# Reading an antibody interface on an AMIN-like domain

A threonine sits on a loop of the target, between a histidine and a cysteine, and both chains of the starting antibody Fv reach it. The target is an AMIN-like domain-containing (lipo)protein from Micrococcaceae, possibly just one domain of it.

Target sequence: MTNIRTGRHTCFDRMVLDLNGNPAGYSVKYVSELTGIGSGKEVSTTGGARLEILLKAGASPSYNPGATVKTLNYQTFRQQVWLGSFEGQTKVGMSTRARLPMRVFVLSGPDQGSRLVIDVAHYWY

Starting Fv: VH: EVKLQESGAELVKPGASVKLSCKASGYTFTDSVMDWVKQRPGQGLEWIGNIYPGAGDTNYNEKFKNKATLTVDTSSSTAYMQLSSLTSDDSAVYYCARYKFRFIGPNIALEIFWGQGTSVTVSS VL: DIVMTQSQKFMSTSVGDRVSITCKASQNIENELSWYQQKPGKSPKPLIYWASNRHTGVPDRFTGSRSGTDFTLTISNVQSEDLADYFCEQYDSYPVTFGAGTKLELK

Here is the predicted structure of the unmutated complex.
């Protein structure tokens, strides 16, 4: 994993994890609390719901997550949370306004890399 | 069946304001976003903004943020757009459009329905 | 703002022909594009959403495709009722923007 990006779209908010190759595996699910990958300690967040993103790929040695908690004033996304990289796995959190519909998929590229995409809708349907 | 009934044609003086209405039926008013679009004769379409009737959240094109005000009345399933400080550049047909988005697994569904348009003519 | 360019203002065709109308985005918009048909004095009619999905009731002769930032609406077996203006709409990011349109005419 080389980068984490977020963007506002008209129908959903998008989070992208940039990867050097295809991921060995990933899990994206709503959880009651976000916990550090090694420590297991809860990281407190705003918002009514929390997505856990677990990626079976380590963070690049050159990747700098910056602040542990980054506040987003998006329609749905509230706080992006760095939960760590340990033993070839990376854990990231995203708190949201509410438990809203989401989708997860992988796009190929650029080059030999891939992009894990997480979209969360703005409202219930 | 989805219906968007827009208010009748308007002939207004420069400097005045006008409030256009868009009455929705045939769907749950709060499950969709309502967009407003401007079309001048022989010109392209310009997006004015939208409103989410359930929460009242709005998004405006910066070009129109000091021209248009979007509101809703959920009890009557009606969306409104007020245009202020009218000039000849505001003479156009104005559309409301209903926009329903949902995920279908890894794909999406999008249902779009446009009203018939309201003609606004600004004349001295 | 994302600019949607339809370089062809109008195209001449004949009934039964195959015609392709193009729309180019000024940046990557993924598949977040719709195509509309508009006839004089009428409101826009949605044809295609999400670059390639037909709206309900749209005939199979209308197809949408994407190559990078280039989007194409193809009309196979053109019918007389297909003579209209066609334009694209992007909804990747605000503000929502439209192409200027391409008028399809009979030869």
């Amino acid at each position: 994993m080389t980068n984490i990006r977020t963007g506002r779209h008209t129908c959903f908010d998008r989070m992208v994890l940039d990867l050097n190759g295809n991921p060995a595996g990933y899990s994206v699910k709503y959880v009651s609390e976000l916990t550090g990958i090694g420590s297991g300690k809860e990281v407190s967040t705003t918002g009514g719901a929390r997505l856990e993103i677990l990626l079976k790929a380590g963070a690049s040695p050159s990747y700098n997550p910056g602040a542990t908690v980054k506040t987003l004033n998006y329609q749905t996304f509230r706080q992006q949370v760095w939960l760590g990289s340990f033993e070839g796995q990376t854990k990231v959190g995203m708190s949201t306004r509410a438990r809203l519909p989401m989708r997860v998929f992988v796009l190929s590229g650029p080059d030999q890399g891939s992009r894990l995409v997480i979209d969360v809708a703005h409202y219930w349907y | 069946e989805v219906k968007l009934q827009e208010s009748g044609a308007e002939l207004v003086k420069p400097g005045a304001s006008v409030k256009l209405s868009c009455k929705a039926s045939g769907y749950t008013f709060t499950d969709s976003v309502m967009d407003w679009v401007k079309q001048r004769p022989g010109q392209g379409l310009e997006w004015i903004g939208n409103i989410y009737p359930g929460a009242g959240d709005t998004n405006y094109n910066e070009k129109f943020k000091n021209k248009a005000t979007l509101t809703v009345d959920t009890s009557s399933s009606t969306a409104y757009m007020q245009l202020s400080s009218l000039t000849s550049d505001d003479s156009a047909v104005y559309y409301c459009a209903r926009y329903k988005f949902r995920f279908i697994g890894p794909n999406i569904a999008l249902e779009i329905f446009w009203g018939q348009g309201t003609s606004v003519t600004v004349s001295s | 703002d994302i600019v949607m360019t339809q370089s062809q203002k109008f195209m001449s065709t004949s009934v039964g022909d195959r015609v392709s109308i193009t729309c180019k985005a000024s940046q990557n918009i993924e598949n977040e594009l719709s195509w509309y048909q508009q006839k004089p004095g009428k409101s826009p009619k949605p044809l295609i959403y999400w670059a390639s999905n037909r709206h309900t009731g749209v005939p199979d002769r209308f197809t949408g495709s994407r190559s990078g930032t280039d989007f194409t609406l193809t009309i196979s077996n053109v019918q007389s009722e297909d003579l209209a203006d066609y334009f694209c709409e992007q909804y990747d990011s605000y503000p929502v923007t439209f192409g200027a349109g391409t008028k399809l005419e009979l030869k």

Every structure and outcome here is computed, and none is measured. Numbering runs sequentially along each chain. Antibody residues carry VH or VL, and the rest belong to the target.

At the start, CDR-L3 lies against that threonine, Thr10, and its neighbor His9. CDR-H3 covers Cys11, Phe12 and the adjoining strands, while CDR-H2 reaches Gln75, His122 and Tyr123.

## The Thr10 loop and its surroundings

What does VL Tyr94Phe do in CDR-L3? Computed binding goes up. Both rings rest against Thr10, so the contacts alone do not explain the gain. Removing the hydroxyl may spare the cost of burying a polar group without a partner. This variant becomes the current lead.

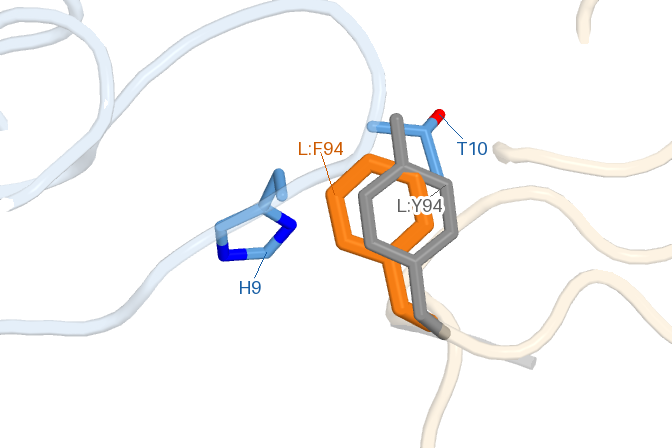
VL Tyr94Phe is shown with the old side chain in gray, the new one in orange and target residues His9 and Thr10 in blue. Each close-up shows one of several predicted models, with close polar atoms joined by dashes; the text follows the consensus of the predictions, so the two can differ.

How does VL Asp92Asn, in the same loop, compare? It ranks higher and is carried forward. The aspartate hydrogen-bonds to His9 through both backbone and side chain, whereas the asparagine pairs its backbone with that of Thr10. A neutral amide of similar size may let CDR-L3 settle closer without burying a charge.

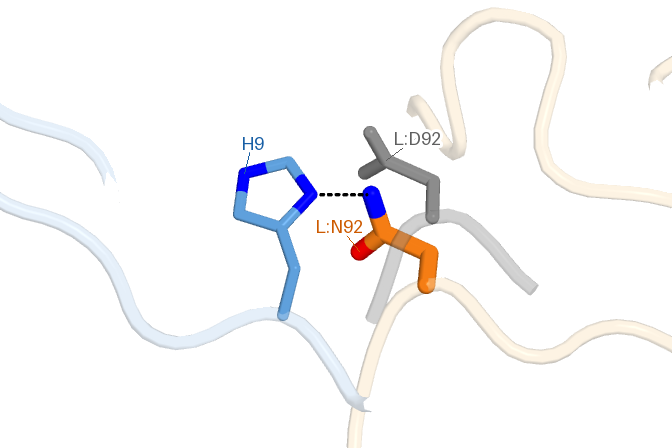
VL Asp92Asn is shown beside His9.

What follows from VH Tyr99Phe/VL Val96Leu, in CDR-H3 and CDR-L3? The pair brings a predicted gain and joins the current lead. VL Val96 only grazes Thr10, but the longer leucine packs against it. VH Tyr99 has no lasting target contact, and the phenylalanine brushes Cys11. Elsewhere, VH Ile108 gains packing with Arg103, while VH Asn59 loses a hydrogen bond to Gling-free Gln75 and VL Tyr91 stops packing against Thr10. A better nonpolar fit is plausible, though neither mutation can be credited alone.

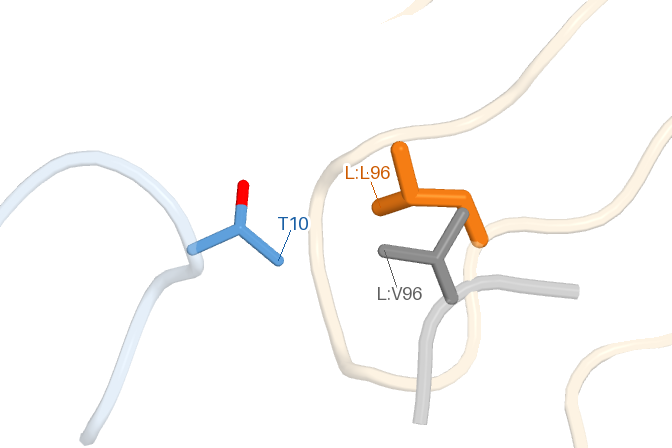
VL Val96Leu is shown beside Thr10.

Where does VH Tyr52Glu/VL Tyr91Ala, in CDR-H2 and CDR-L3, rank? It ranks far lower, so the current lead stands. The glutamate still lies against Tyr123, and the alanine keeps the backbone hydrogen bond to Thr10. The losses are indirect: VH Asp57 leaves Tyr123, VH Ile108 leaves Arg103, and VL Asn92 loses its bond to Thr10. New backbone bonds from VH Gly105 and VH Asn107 to Arg103 apparently do not compensate. The rings may brace their neighbors, but their roles cannot be separated here.

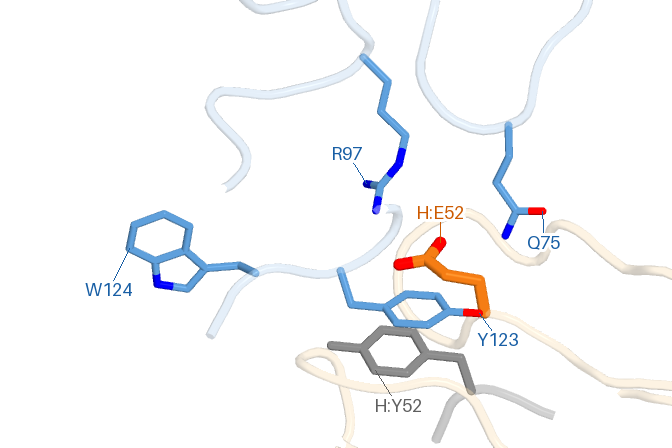
VH Tyr52Glu is shown with Gln75, Arg97, Tyr123 and Trp124.

What is the effect of VL Phe94Ile? Predicted affinity is lower, and the phenylalanine stays. Its ring packs against Thr10, which the isoleucine scarcely reaches, probably because it is shorter and branches near the backbone. CDR-H3 also shifts, trading the packing of VH Ile108 for backbone bonds to Arg103 and bringing VH Phe103 against Tyr125.

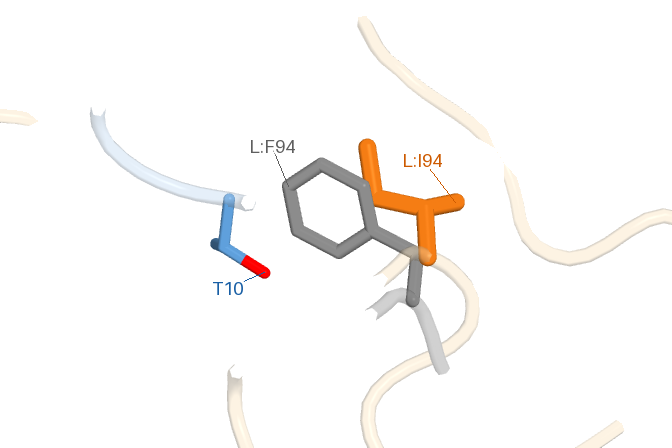
VL Phe94Ile is shown next to Thr10.

## CDR-H3 and the neighboring light-chain loop

How does VH Phe103Ser/VL Tyr91Asp fare? The calculation strongly disfavors it, and it is dropped. In the current lead, VH Phe103 nestles among Phe12, Pro101, Met102, Arg103, Asp119, Val120 and Ala121, with its backbone bonded to Tyr125. The backbone of VL Tyr91 bonds to Thr10. The variant cannot be placed reliably, so its contacts are unknown. Serine would likely leave the pocket unfilled, although the added charge may also contribute.

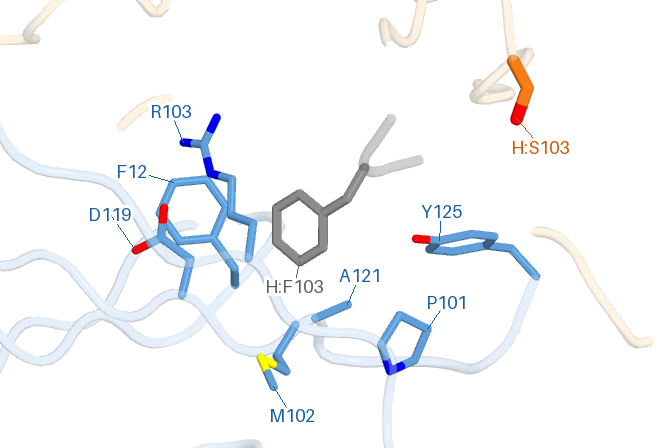
VH Phe103Ser is laid onto the earlier design's pose, with Phe12, Pro101, Met102, Arg103, Asp119, Ala121 and Tyr125.

What happens with VH Gly105Ser, farther along CDR-H3? Computed binding goes down, so the glycine is retained. It lightly touches Arg103, while the serine finds no stable partner. VH Phe103 loses its bond to Tyr125 and VH Val33 leaves Tyr123, though other residues gain contacts with Tyr123, Tyr125 and His9. Glycine may permit a backbone turn that serine resists.

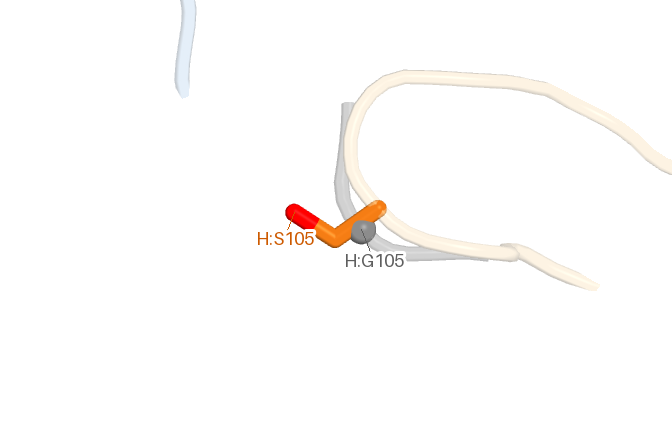
VH Gly105Ser is shown, with no target residue near enough to draw.

How does the calculation treat VL Ser93Gln in CDR-L3? It ranks about level with the current lead and is not adopted. The serine skims Thr10, whereas the longer glutamine hydrogen-bonds to the backbone of Arg8, and VL Asn92 gains a bond to His9. Those bonds may only repay the cost of displacing water and ordering a flexible side chain.

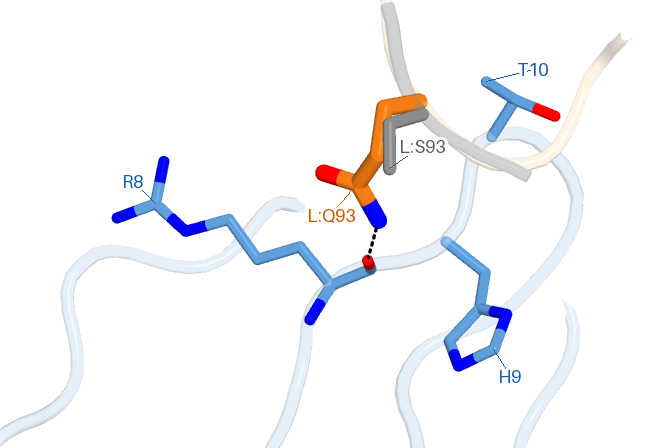
VL Ser93Gln is shown with Arg8, His9 and Thr10.

What does VH Phe101Thr do in CDR-H3? It causes a large predicted loss and is set aside. The phenylalanine covers Cys11 and Phe12, but with threonine no dependable model of the complex emerges. A short, partly polar side chain is probably a poor cover for this nonpolar patch.

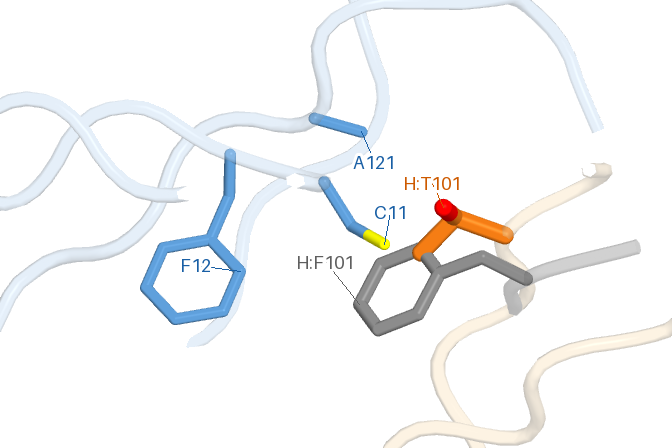
VH Phe101Thr is shown with Cys11, Phe12 and Ala121.

Where does VH Phe103His/Gly105Ser land? Predicted affinity is much lower, and neither mutation is kept. The variant's placement is too uncertain to show what becomes of the pocket contacts or the glycine's light touch on Arg103. VH Gly105Ser alone costs less, which suggests that the smaller, more polar histidine ring adds to the loss.

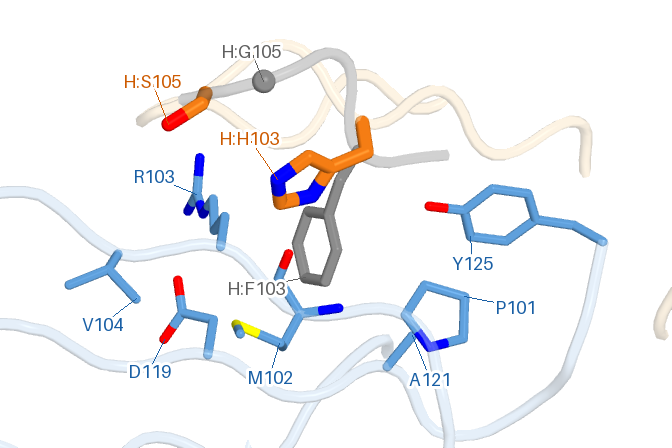
VH Phe103His/Gly105Ser is laid onto the earlier design's pose, with Pro101, Met102, Arg103, Val104, Asp119, Ala121 and Tyr125.

And what of VH Phe103Tyr? It ranks far below the current lead, which is unchanged. The phenylalanine's seat among Phe12, Pro101 and Ala121 gives way to no trustworthy arrangement at all. Since only a hydroxyl is added, the pocket seems to lack either room or a hydrogen-bond partner at the ring's tip.

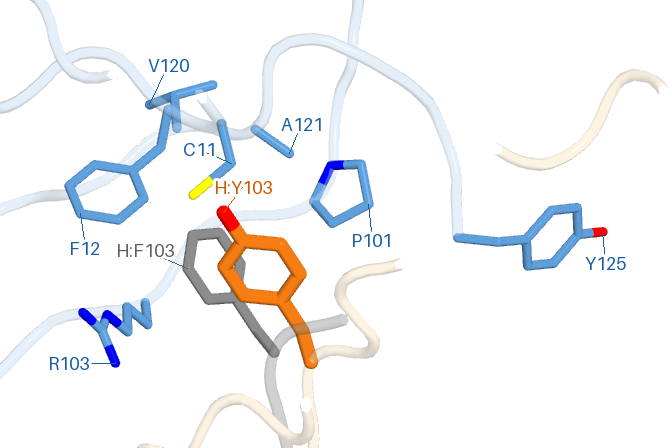
VH Phe103Tyr is shown with Cys11, Phe12, Pro101, Arg103, Val120, Ala121 and Tyr125.

## Backbone contacts at His9 and Thr10

What comes of VH Phe99Leu/VL Asn92Asp? Computed binding falls sharply, and the pair is discarded. The leucine loses the ring's slight contact with Cys11, and the aspartate's backbone bonds to His9 in place of Thr10. VH Val33 and VH Asp57 leave Tyr123 and VH Ile108 leaves Arg103, while VH Tyr52 picks up Gln75 and His122. Undoing the earlier gain from VL Asn92 probably explains part of the loss, but the leucine's share is unknown.

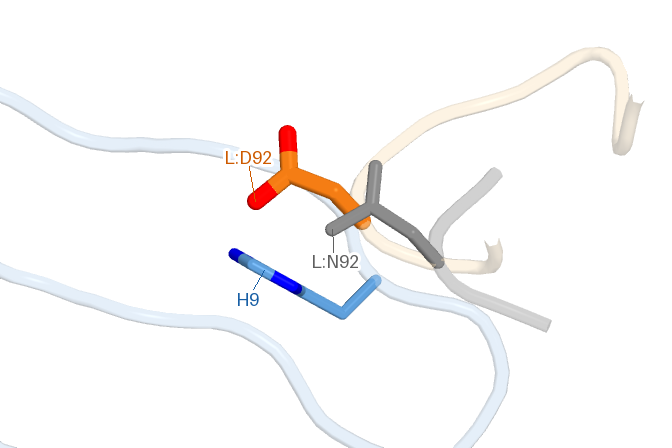
VL Asn92Asp is shown beside His9.

How does VL Tyr91Asp do on its own? It is disfavored by the calculation, so the tyrosine remains. The backbone bond to Thr10 survives, but heavy-chain contacts around Tyr123 and Tyr125 rearrange, with VH Arg102 and the VH Phe103 backbone both releasing Tyr125. The ring may help position CDR-H3. The loss is milder than with VH Phe103Ser added, which implicates the serine in that earlier result.

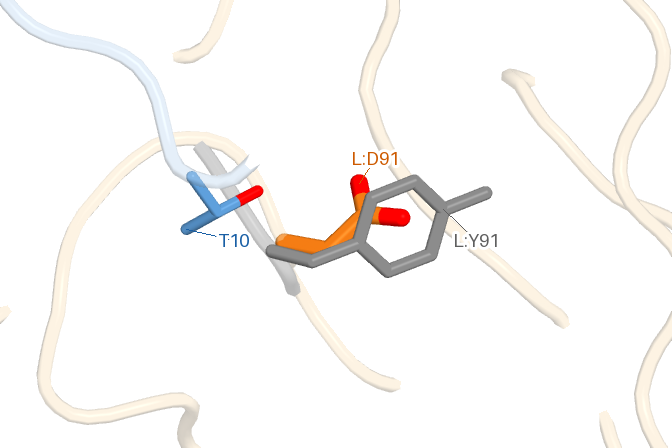
VL Tyr91Asp is shown beside Thr10.

## Side-chain packing from Thr10 to Phe12

What is the result of VH Phe103Gly? The predicted loss is large, and the mutation is rejected. No reliable complex is obtained. Glycine offers nothing to replace the ring between Phe12, Pro101 and Ala121, and it may loosen the loop as well.

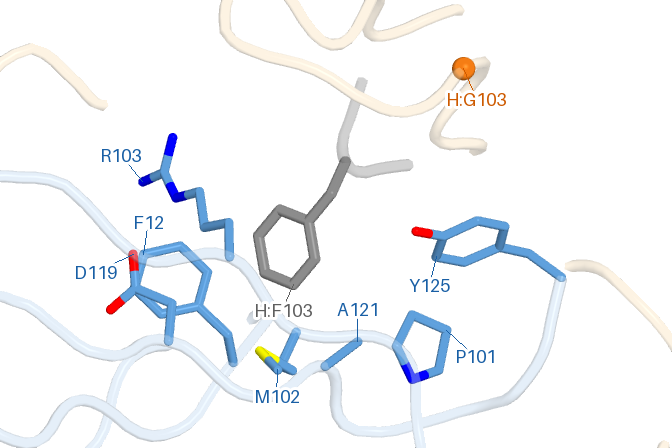
VH Phe103Gly is laid onto the earlier design's pose, with Phe12, Pro101, Met102, Arg103, Asp119, Ala121 and Tyr125.

How does VH Phe101Leu compare? Predicted affinity is essentially unchanged, and the current lead holds. Leucine keeps the packing with Cys11 but gives up Phe12. Taken with the threonine variant, this suggests that nonpolar bulk matters more here than aromaticity.

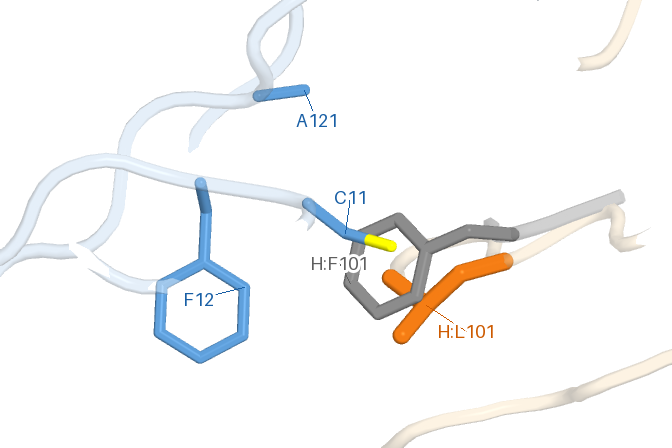
VH Phe101Leu is shown with Cys11, Phe12 and Ala121.

What does VL Phe94Leu do? It ranks lower and is not kept. Leucine packs against Thr10 as the ring does, and VL Tyr91 joins it there, while VH Val33 loses Tyr123. These contacts do not clearly explain the loss, though a flat ring may fit better than a branched chain.

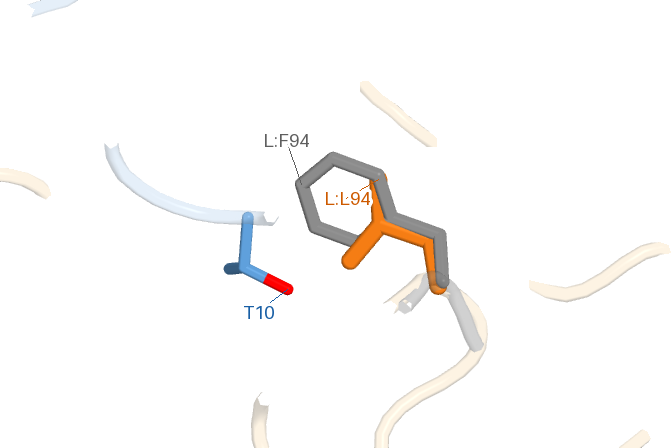
VL Phe94Leu is shown next to Thr10.

## The whole interface

The best design combines VH Tyr99Phe with VL Asp92Asn/Tyr94Phe/Val96Leu. It ranks far higher than the start, and its interface is predicted with confidence.

Final Fv: VH: EVKLQESGAELVKPGASVKLSCKASGYTFTDSVMDWVKQRPGQGLEWIGNIYPGAGDTNYNEKFKNKATLTVDTSSSTAYMQLSSLTSDDSAVYYCARFKFRFIGPNIALEIFWGQGTSVTVSS VL: DIVMTQSQKFMSTSVGDRVSITCKASQNIENELSWYQQKPGKSPKPLIYWASNRHTGVPDRFTGSRSGTDFTLTISNVQSEDLADYFCEQYNSFPLTFGAGTKLELK

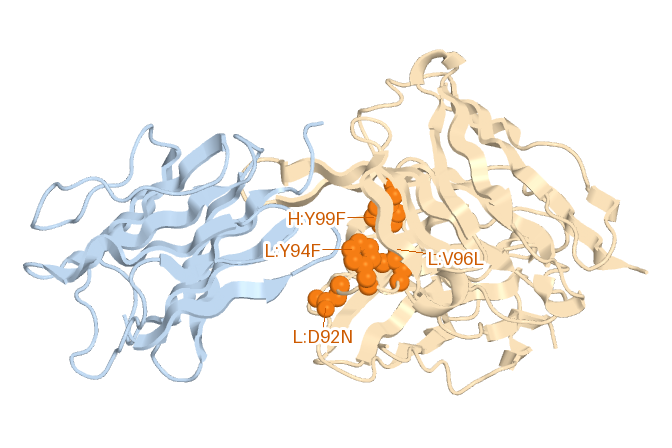
The final complex is shown with the target in pale blue, the binder in pale orange and the side chains that differ from the start as orange spheres.

The predictions favor phenylalanine at VH 103, in the pocket beside Phe12, and a sizeable nonpolar residue, phenylalanine or leucine, at VH 101 over Cys11. Around Thr10 they favor VL Tyr91, neutral VL Asn92 and VL Phe94, with VL Leu96 and VH Phe99 supported as a pair. Glycine is preferred to serine at VH 105. The modelled interface also includes VH Tyr52 on Tyr123, VL Trp50 on Phe12, VL Glu32 on His9 and a salt bridge from VL Glu30 to Arg14, none of them tested alone.

The calculations argue against shrinking VH Phe103 or adding polarity to it, against threonine at VH 101, against aspartate at VL 91 or VL 92, and against branched aliphatic side chains at VL 94. Overall, they favor closely fitted nonpolar side chains around a loop held by backbone hydrogen bonds.